Scientist: The target is YALI0C09592p from Yarrowia lipolytica: MKFSLITTTLVLLTVGSALPAPADNAPYACHKTCGEMILDSRKCASGNSWNRDCLCDPGTPFFDALDPCLQCGAALWNDYGSYLEPPLAFCGFPTKPY

The starting design is a 79-residue minibinder: NKFMKRLKEDYEKDKKSGELTENRIKNLKALATGFLAMPAKSKKEKKIAKLLKKLLKLKKKEDIKKVRTKIIKVIEENQ

Predicted structure:
Amino acid sequence: MKFSLITTTLVLLTVGSALPAPADNAPYACHKTCGEMILDSRKCASGNSWNRDCLCDPGTPFFDALDPCLQCGAALWNDYGSYLEPPLAFCGFPTKPY
Amino acid sequence: NKFMKRLKEDYEKDKKSGELTENRIKNLKALATGFLAMPAKSKKEKKIAKLLKKLLKLKKKEDIKKVRTKIIKVIEENQ
Repeated sequence: MKFSLITTTLVLLTVGSALPAPADNAPYACHKTCGEMILDSRKCASGNSWNRDCLCDPGTPFFDALDPCLQCGAALWNDYGSYLEPPLAFCGFPTKPY
Repeated sequence: NKFMKRLKEDYEKDKKSGELTENRIKNLKALATGFLAMPAKSKKEKKIAKLLKKLLKLKKKEDIKKVRTKIIKVIEENQ
């Protein structure tokens, strides 16, 4: 019976989503994309708000980081969420990770 | 701060392995971006943020190693 080896490989992929993963195995690419998204939102600050064309338009750095960050940001939302939710809401984008 | 702890843990692992690969440098720079996205509140955090901004601009492995060692020393300081 060789089916268990294939199933074991698939289980290894799903184990990567568990909270007890080692701290050094947190998704580095997600730190990059969500971190850049926060920094890019600050570049669009205008008064007490944001410049909409700078922040929200397709092709902007903030817009381009949206899907990469929200696809993997659930594990990191305790760190990043409070800095991202206001500019996300301003643009009418999803304010929670997928 | 959990970013400081992780920066130190990764440093110790890379010292043990004896090799700072391009993938490890990419991962280090990804953590630097996350750290810089957070407000720097203490003098220690502000020092680390300055050094991480330098690190992000560096391309040569030896220069990256030197700045990384300075960052670790700041993390280990009692202030």

How does it sit?

Colleague: Every structure and binding outcome here is a prediction from modeled complexes, with nothing measured. The binder's second helix lies along the target helix running from Tyr28 to Arg42. Its first helix reaches target Tyr28, His31, Asp79 and Tyr80, while binder Met38 and Pro39, in a loop, rest against target Tyr83.

Scientist: Consider Phe3→Tyr, Ala30→Met and Ala37→Ser in the binder. Worth it?

Colleague: Probably not; predicted binding falls sharply. Tyr3 hydrogen-bonds to target Tyr80, the longer Met30 reaches target Ala29, and Ser37 keeps alanine's contacts. But the binder shifts, and its Thr33 leaves target Gly35 and Glu36. The new contacts apparently don't repay the disturbed fit.

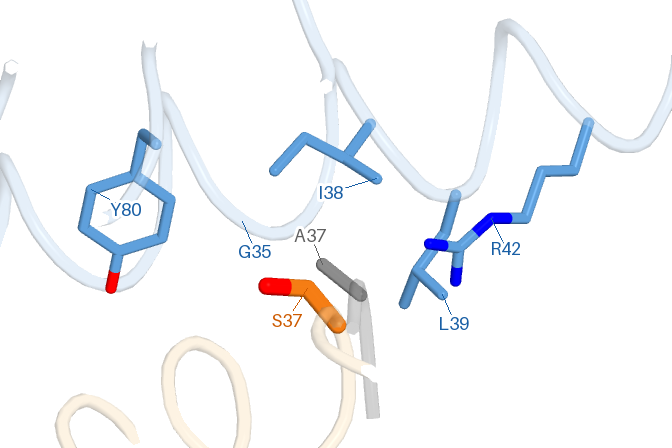
Ala37→Ser near target Gly35, Ile38, Leu39 and Arg42, with the old side chain gray, the new one orange and target residues blue. Each close-up shows one of several predicted models, with close polar atoms joined by dashes; the discussion ignores those that don't recur across predictions.

Scientist: If Gly34→Phe, Ala37→Ser and Met38→Thr were the only differences, would binding stay the same?

Colleague: No, it is expected to drop steeply, and no reliable pose emerges. Binder Gly34 grazes target His31 and Tyr80, so a ring may not fit there. Threonine also offers less nonpolar reach than methionine.

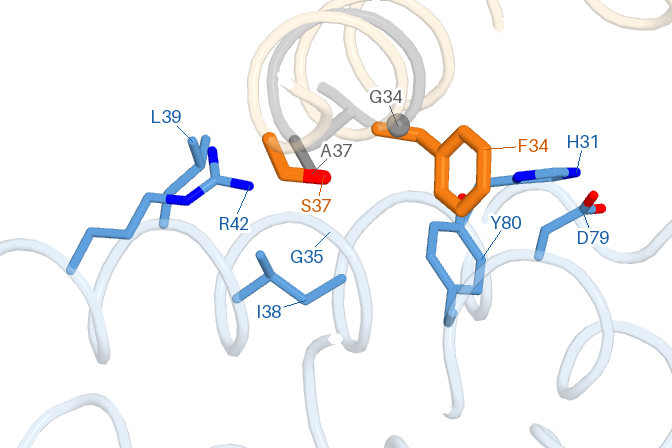
Ala37→Ser and Gly34→Phe, overlaid on the earlier pose, near target His31, Gly35 and Tyr80.

Scientist: Do Met4→Glu, Thr33→Ile and Met38→Leu make the binder stickier?

Colleague: Yes, stickier by prediction, and this becomes the working design. Ile33, on the second helix, keeps threonine's contacts with target Lys32, Gly35 and Glu36, replacing a hydroxyl with hydrocarbon. Leu38 keeps methionine's contacts with target Asp79, Tyr80 and Tyr83, but is less flexible. Position 4 has no stable contact either way. Better packing is plausible, though no single mutation can take the credit.

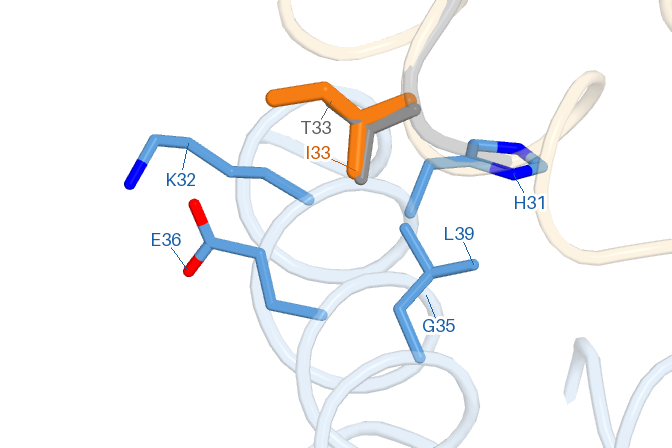
Thr33→Ile beside target Lys32, Gly35 and Glu36.

Scientist: Are Lys2→Ser, Ala30→Tyr and Leu38→Ser worth adding to that?

Colleague: Probably not; a large loss is predicted. Ser2 trades a salt bridge to target Asp79 for a hydrogen bond. Little Ser38 keeps only target Tyr83, presumably leaving a gap. Tyr30 adds target Ala29, but the pose shifts and binder Ile33 leaves target Gly35.

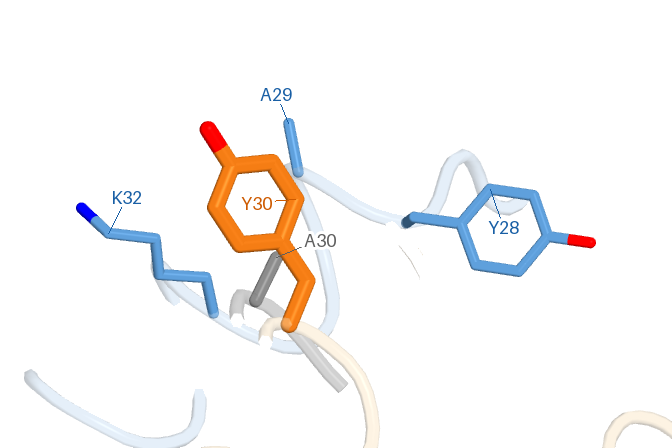
Ala30→Tyr beside target Tyr28, Ala29 and Lys32.

Scientist: With only Ala30→Glu, Ile33→Leu and Ala37→His changed, would binding hold steady?

Colleague: No, modeled binding decreases greatly. Glu30 adds target Ala29, but Leu33 retains only target Lys32, and His37 exchanges target Ile38 for Glu36. Binder Lys2 loses its salt bridge, although it and Lys41 gain hydrogen bonds. Target Gly35 has no side chain, allowing a close approach that histidine's bulk may obstruct.

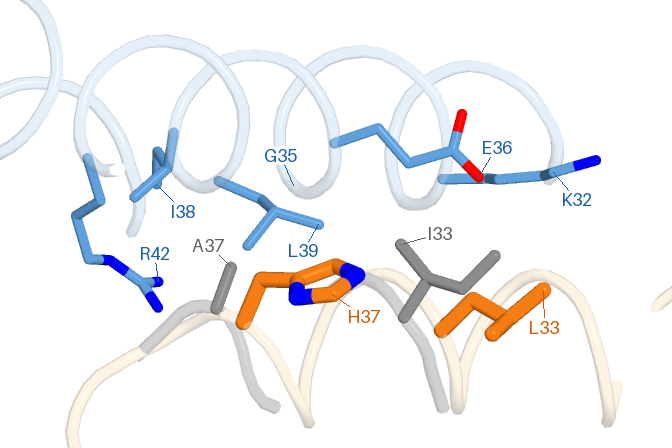
Ala37→His and Ile33→Leu along target Lys32, Gly35, Glu36 and Leu39.

Scientist: Do Lys2→Pro, Ile33→Thr and Lys53→Glu make it stickier?

Colleague: No, far less sticky in the prediction. Pro2 touches target Asp79 but cannot pair with its charge, and Thr33 keeps only target Lys32. Position 53, on the third helix, has no lasting contact before or after. Threonine reached further in the starting design, so its effect seems to depend on context.

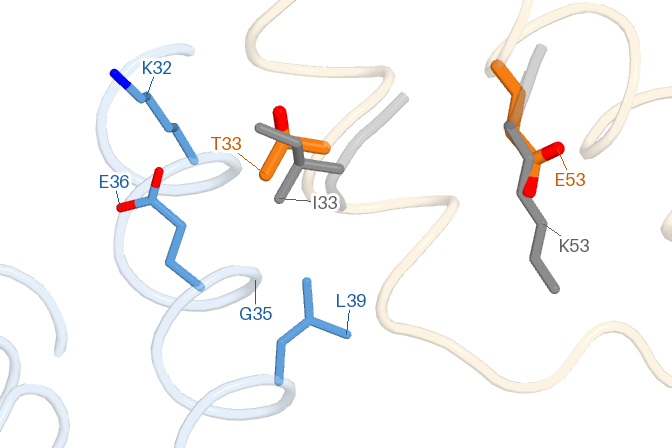
Ile33→Thr and Lys53→Glu, with target Lys32, Gly35 and Glu36.

Scientist: What about Arg24→His, Ile33→Ser and Leu38→His? Worth it?

Colleague: Probably not; computed binding plunges, with no dependable pose. Binder Arg24 only brushes target Tyr28. The likelier cost is turning Ile33 and Leu38, both nonpolar packing residues, polar at once.

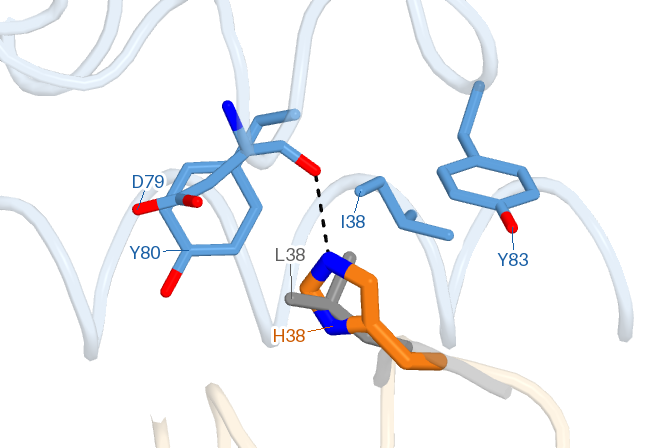
Leu38→His near target Asp79, Tyr80 and Tyr83.

Scientist: Would binding be unchanged with just Lys2→Leu, Arg24→Glu and Leu36→Phe?

Colleague: No, a steep decrease is predicted. Leu2 gives up the salt bridge to target Asp79 for a backbone hydrogen bond and contact with target Leu76. Glu24 and Phe36 lose faint contacts with target Tyr28 and Leu39, respectively, and binder Ile33 slips off target Gly35. These modest changes don't clearly explain so large a fall.

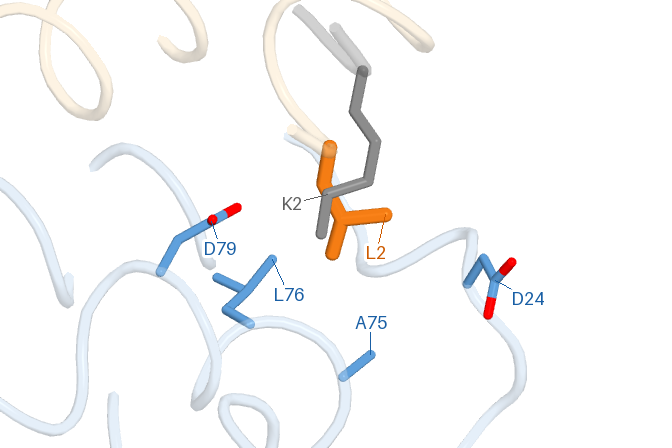
Lys2→Leu near target Leu76 and Asp79.

Scientist: Is it stickier with Asn27→Arg, Gly34→Val and Ala37→Tyr?

Colleague: No, it is expected to be much less sticky, and its placement is uncertain. Binder Asn27 rests on target Tyr28, while Gly34 and Ala37 both face target Gly35. Enlarging those two small residues could prop the helices apart.

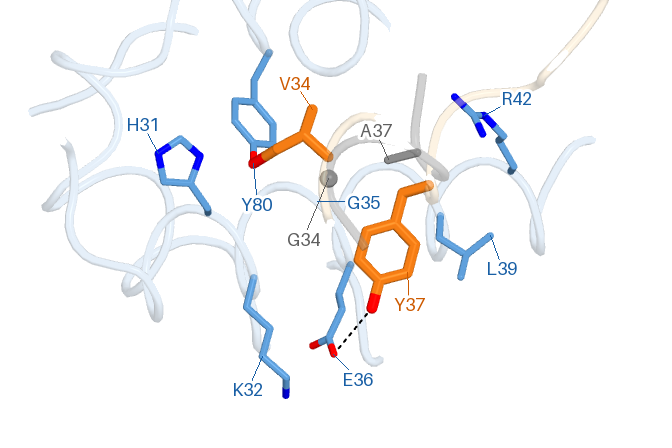
Ala37→Tyr and Gly34→Val near target His31, Gly35 and Leu39.

Scientist: Are Arg24→Met, Ala30→Val and Leu38→Phe worth trying?

Colleague: Probably not; predicted binding drops heavily, without a trustworthy pose. Binder Ala30 lies against target Tyr28 and Lys32, and valine, branching near the backbone, suits a helix less well. Phenylalanine may also crowd the target tyrosines around binder Leu38.

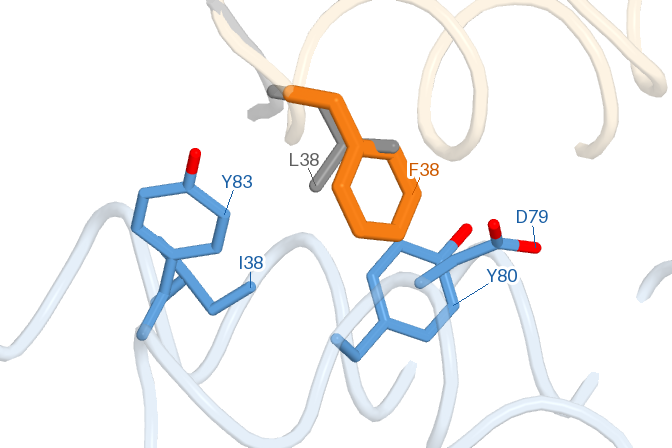
Leu38→Phe, overlaid on the earlier pose, near target Asp79, Tyr80 and Tyr83.

Scientist: If only Lys2→Pro, Leu31→Ala and Ala37→Ser differed, would binding stay level?

Colleague: No, it declines sharply in the model. Pro2 loses target Asp79, and the shorter Ala31 keeps target Tyr28 but misses His31. Ser37 preserves its contacts. Binder Gly34 gains a backbone hydrogen bond to target Tyr80, yet Ile33 leaves target Gly35. Looser packing may be responsible.

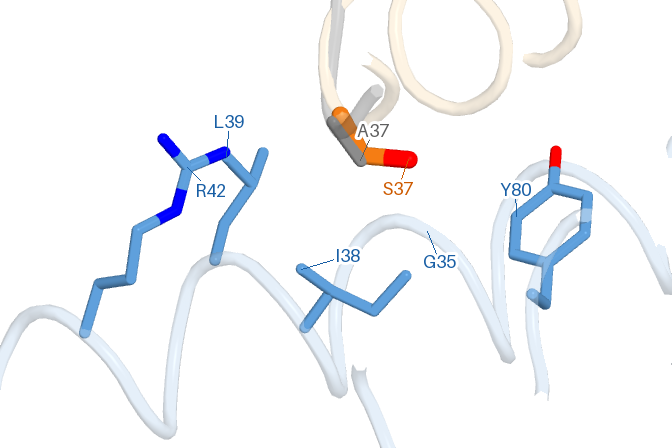
Ala37→Ser beside target Gly35, Ile38, Leu39 and Arg42.

Scientist: Do Asp10→Lys, Leu31→Ile and Gly34→Lys make it stickier?

Colleague: No, far less sticky by prediction, with no convincing pose. Binder Asp10 hydrogen-bonds to target Tyr28, and lysine cannot accept that bond. Ile31 reshapes a side chain that meets target Tyr28 and His31, and Lys34 puts a long, charged chain where room looks scarce.

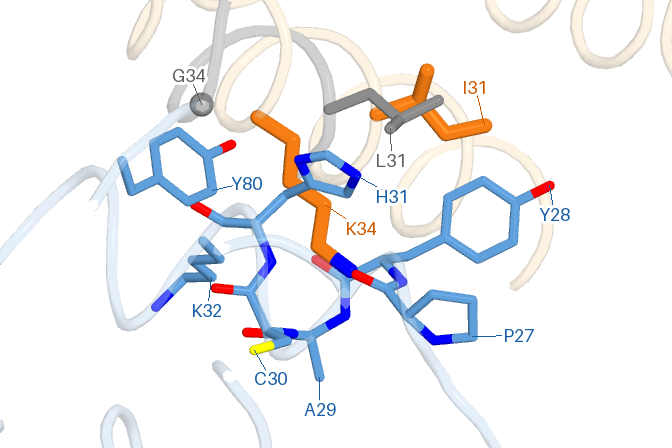
Gly34→Lys and Leu31→Ile, overlaid on the earlier pose, near target Tyr28, His31 and Tyr80.

Scientist: Consider Ala30→Glu, Leu31→Asn and Leu38→Ile. Worth it?

Colleague: Not for binding; little change is expected, so the working design stays. Glu30 and Ile38 keep their predecessors' contacts. Asn31 loses target His31, but binder Arg6 picks it up, perhaps compensating. Binder Lys2 loses its salt bridge too, so that bond seems dispensable here.

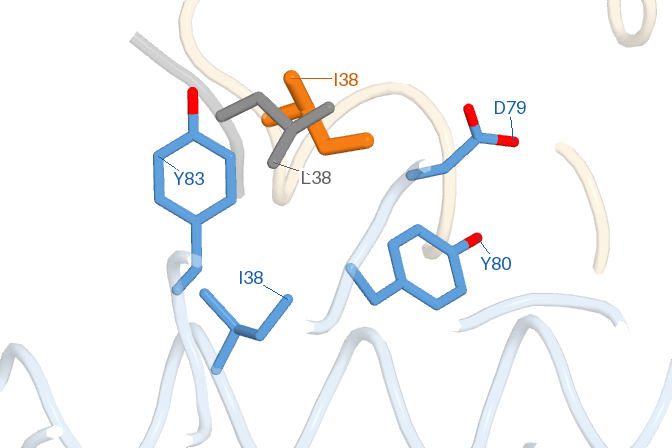
Leu38→Ile against target Asp79, Tyr80 and Tyr83.

Scientist: Would Leu31→Ala, Ile33→Thr and Gly34→Lys leave binding the same?

Colleague: No, a major decrease is predicted, and the binder finds no clear seat. Shortening binder Leu31 and Ile33 removes hydrocarbon facing the target helix, while Lys34 may crowd target His31 and Tyr80.

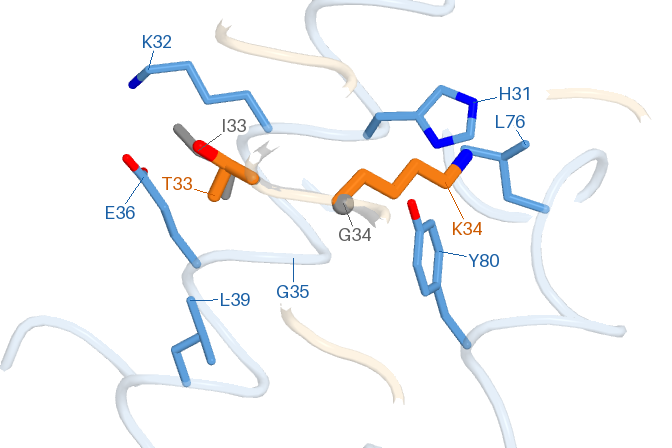
Ile33→Thr and Gly34→Lys, overlaid on the earlier pose, near target His31, Lys32, Gly35 and Tyr80.

Scientist: Is it stickier with Arg6→His, Gly34→Ala and Leu38→Ile?

Colleague: No, modeled binding is much weaker, and the pose is unreliable. Ile38 was tolerated earlier, which points toward the other mutations. Histidine may miss target Tyr28, which binder Arg6 reaches, or even a methyl at position 34 may be too much.

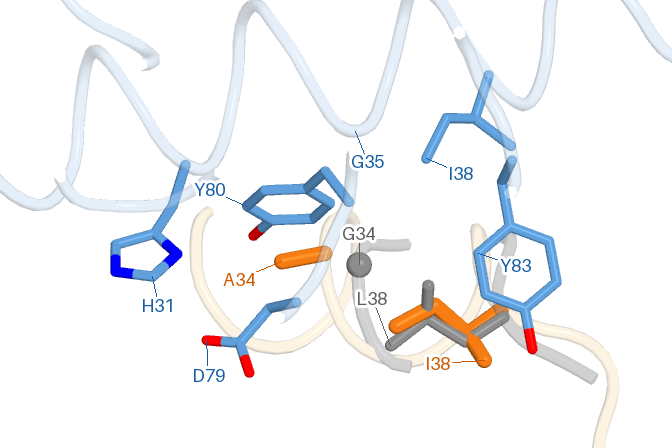
Leu38→Ile and Gly34→Ala near target His31, Gly35, Tyr80 and Tyr83.

Scientist: Are Phe3→Ile, Glu9→Thr and Asn27→Gln worth making?

Colleague: Probably, yes. A gain is predicted, and this variant becomes the working design. Binder Phe3 had lost steady contact in the previous working design, whereas Ile3 settles against target His31. Gln27 stays on target Tyr28, where its extra methylene may fit better. Position 9 has no firm contact either way. The individual contributions can't be separated.

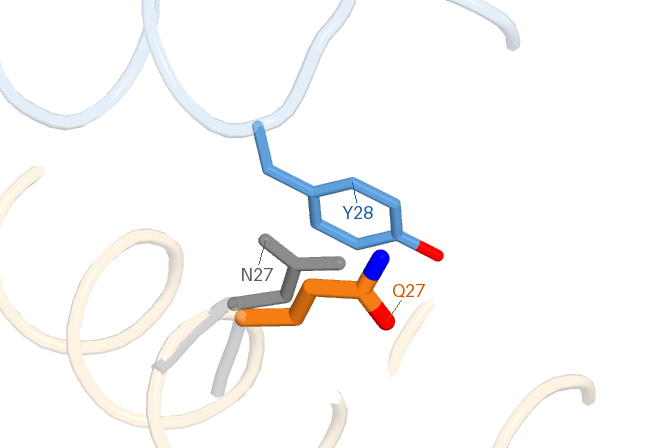
Asn27→Gln beside target Tyr28, with the old binder overlaid on the new pose.

Scientist: If Asp10→Glu, Arg24→Phe and Leu31→Phe were the only differences from that, would binding stay the same?

Colleague: No, it is predicted to fall a long way, and the binder adopts a different pose. Glu10 loses the hydrogen bond to target Tyr28 and meets Val15 instead. Both phenylalanines reach the target's hydrophobic N-terminal stretch around Leu12, although Phe31 still touches target Tyr28 and His31. The added rings may draw the binder into a poorer arrangement.

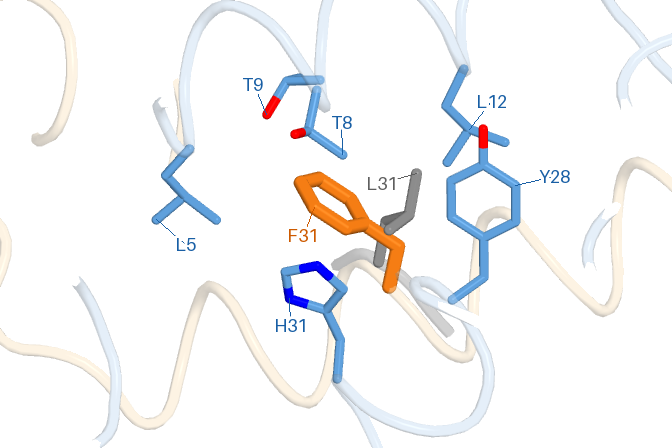
Leu31→Phe near target Leu5, Leu12, Tyr28 and His31, with the old binder overlaid on the new pose.

Scientist: Which design comes out best overall?

Colleague: The one carrying Phe3→Ile, Met4→Glu, Glu9→Thr, Asn27→Gln, Thr33→Ile and Met38→Leu. Its modeled interface is confident, and its predicted binding is far better than the starting design's.

Its sequence is: NKIEKRLKTDYEKDKKSGELTENRIKQLKALAIGFLALPAKSKKEKKIAKLLKKLLKLKKKEDIKKVRTKIIKVIEENQ

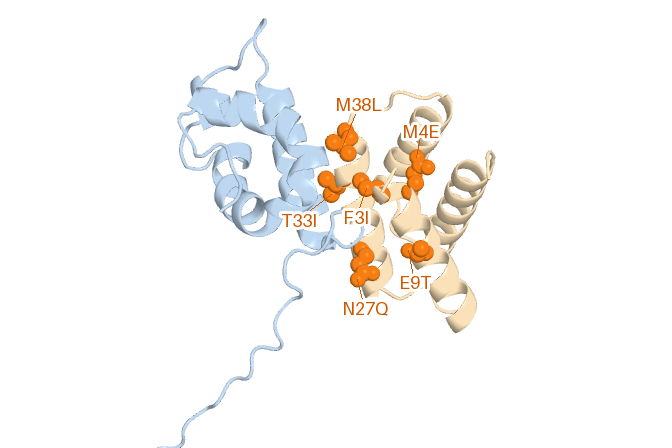
The whole final complex, with the target pale blue, the binder pale orange and side chains that differ from the start as orange spheres.

Scientist: So what does this target want from a binder?

Colleague: The predictions favor a close fit along its helix. Target Tyr28 gathers binder Arg6, Gln27, Ala30 and Leu31, plus a hydrogen bond from Asp10, while binder Ile3 and Leu31 cover target His31. Positions 30 and 31 have some latitude, since glutamate and asparagine are tolerated in one combination.

Around target Gly35, they favor isoleucine at binder position 33, glycine at 34 and alanine at 37, whose backbone hydrogen-bonds to target Arg42. Position 38 suits a medium aliphatic side chain, leucine or isoleucine, against target Asp79, Tyr80 and Tyr83, with binder Pro39 alongside.

Because the mutations come in groups, the warnings are inferences. The predictions argue against enlarging binder positions 34 or 37, putting polar residues or rings at 38, and gaining new contacts at the cost of displacing the second helix.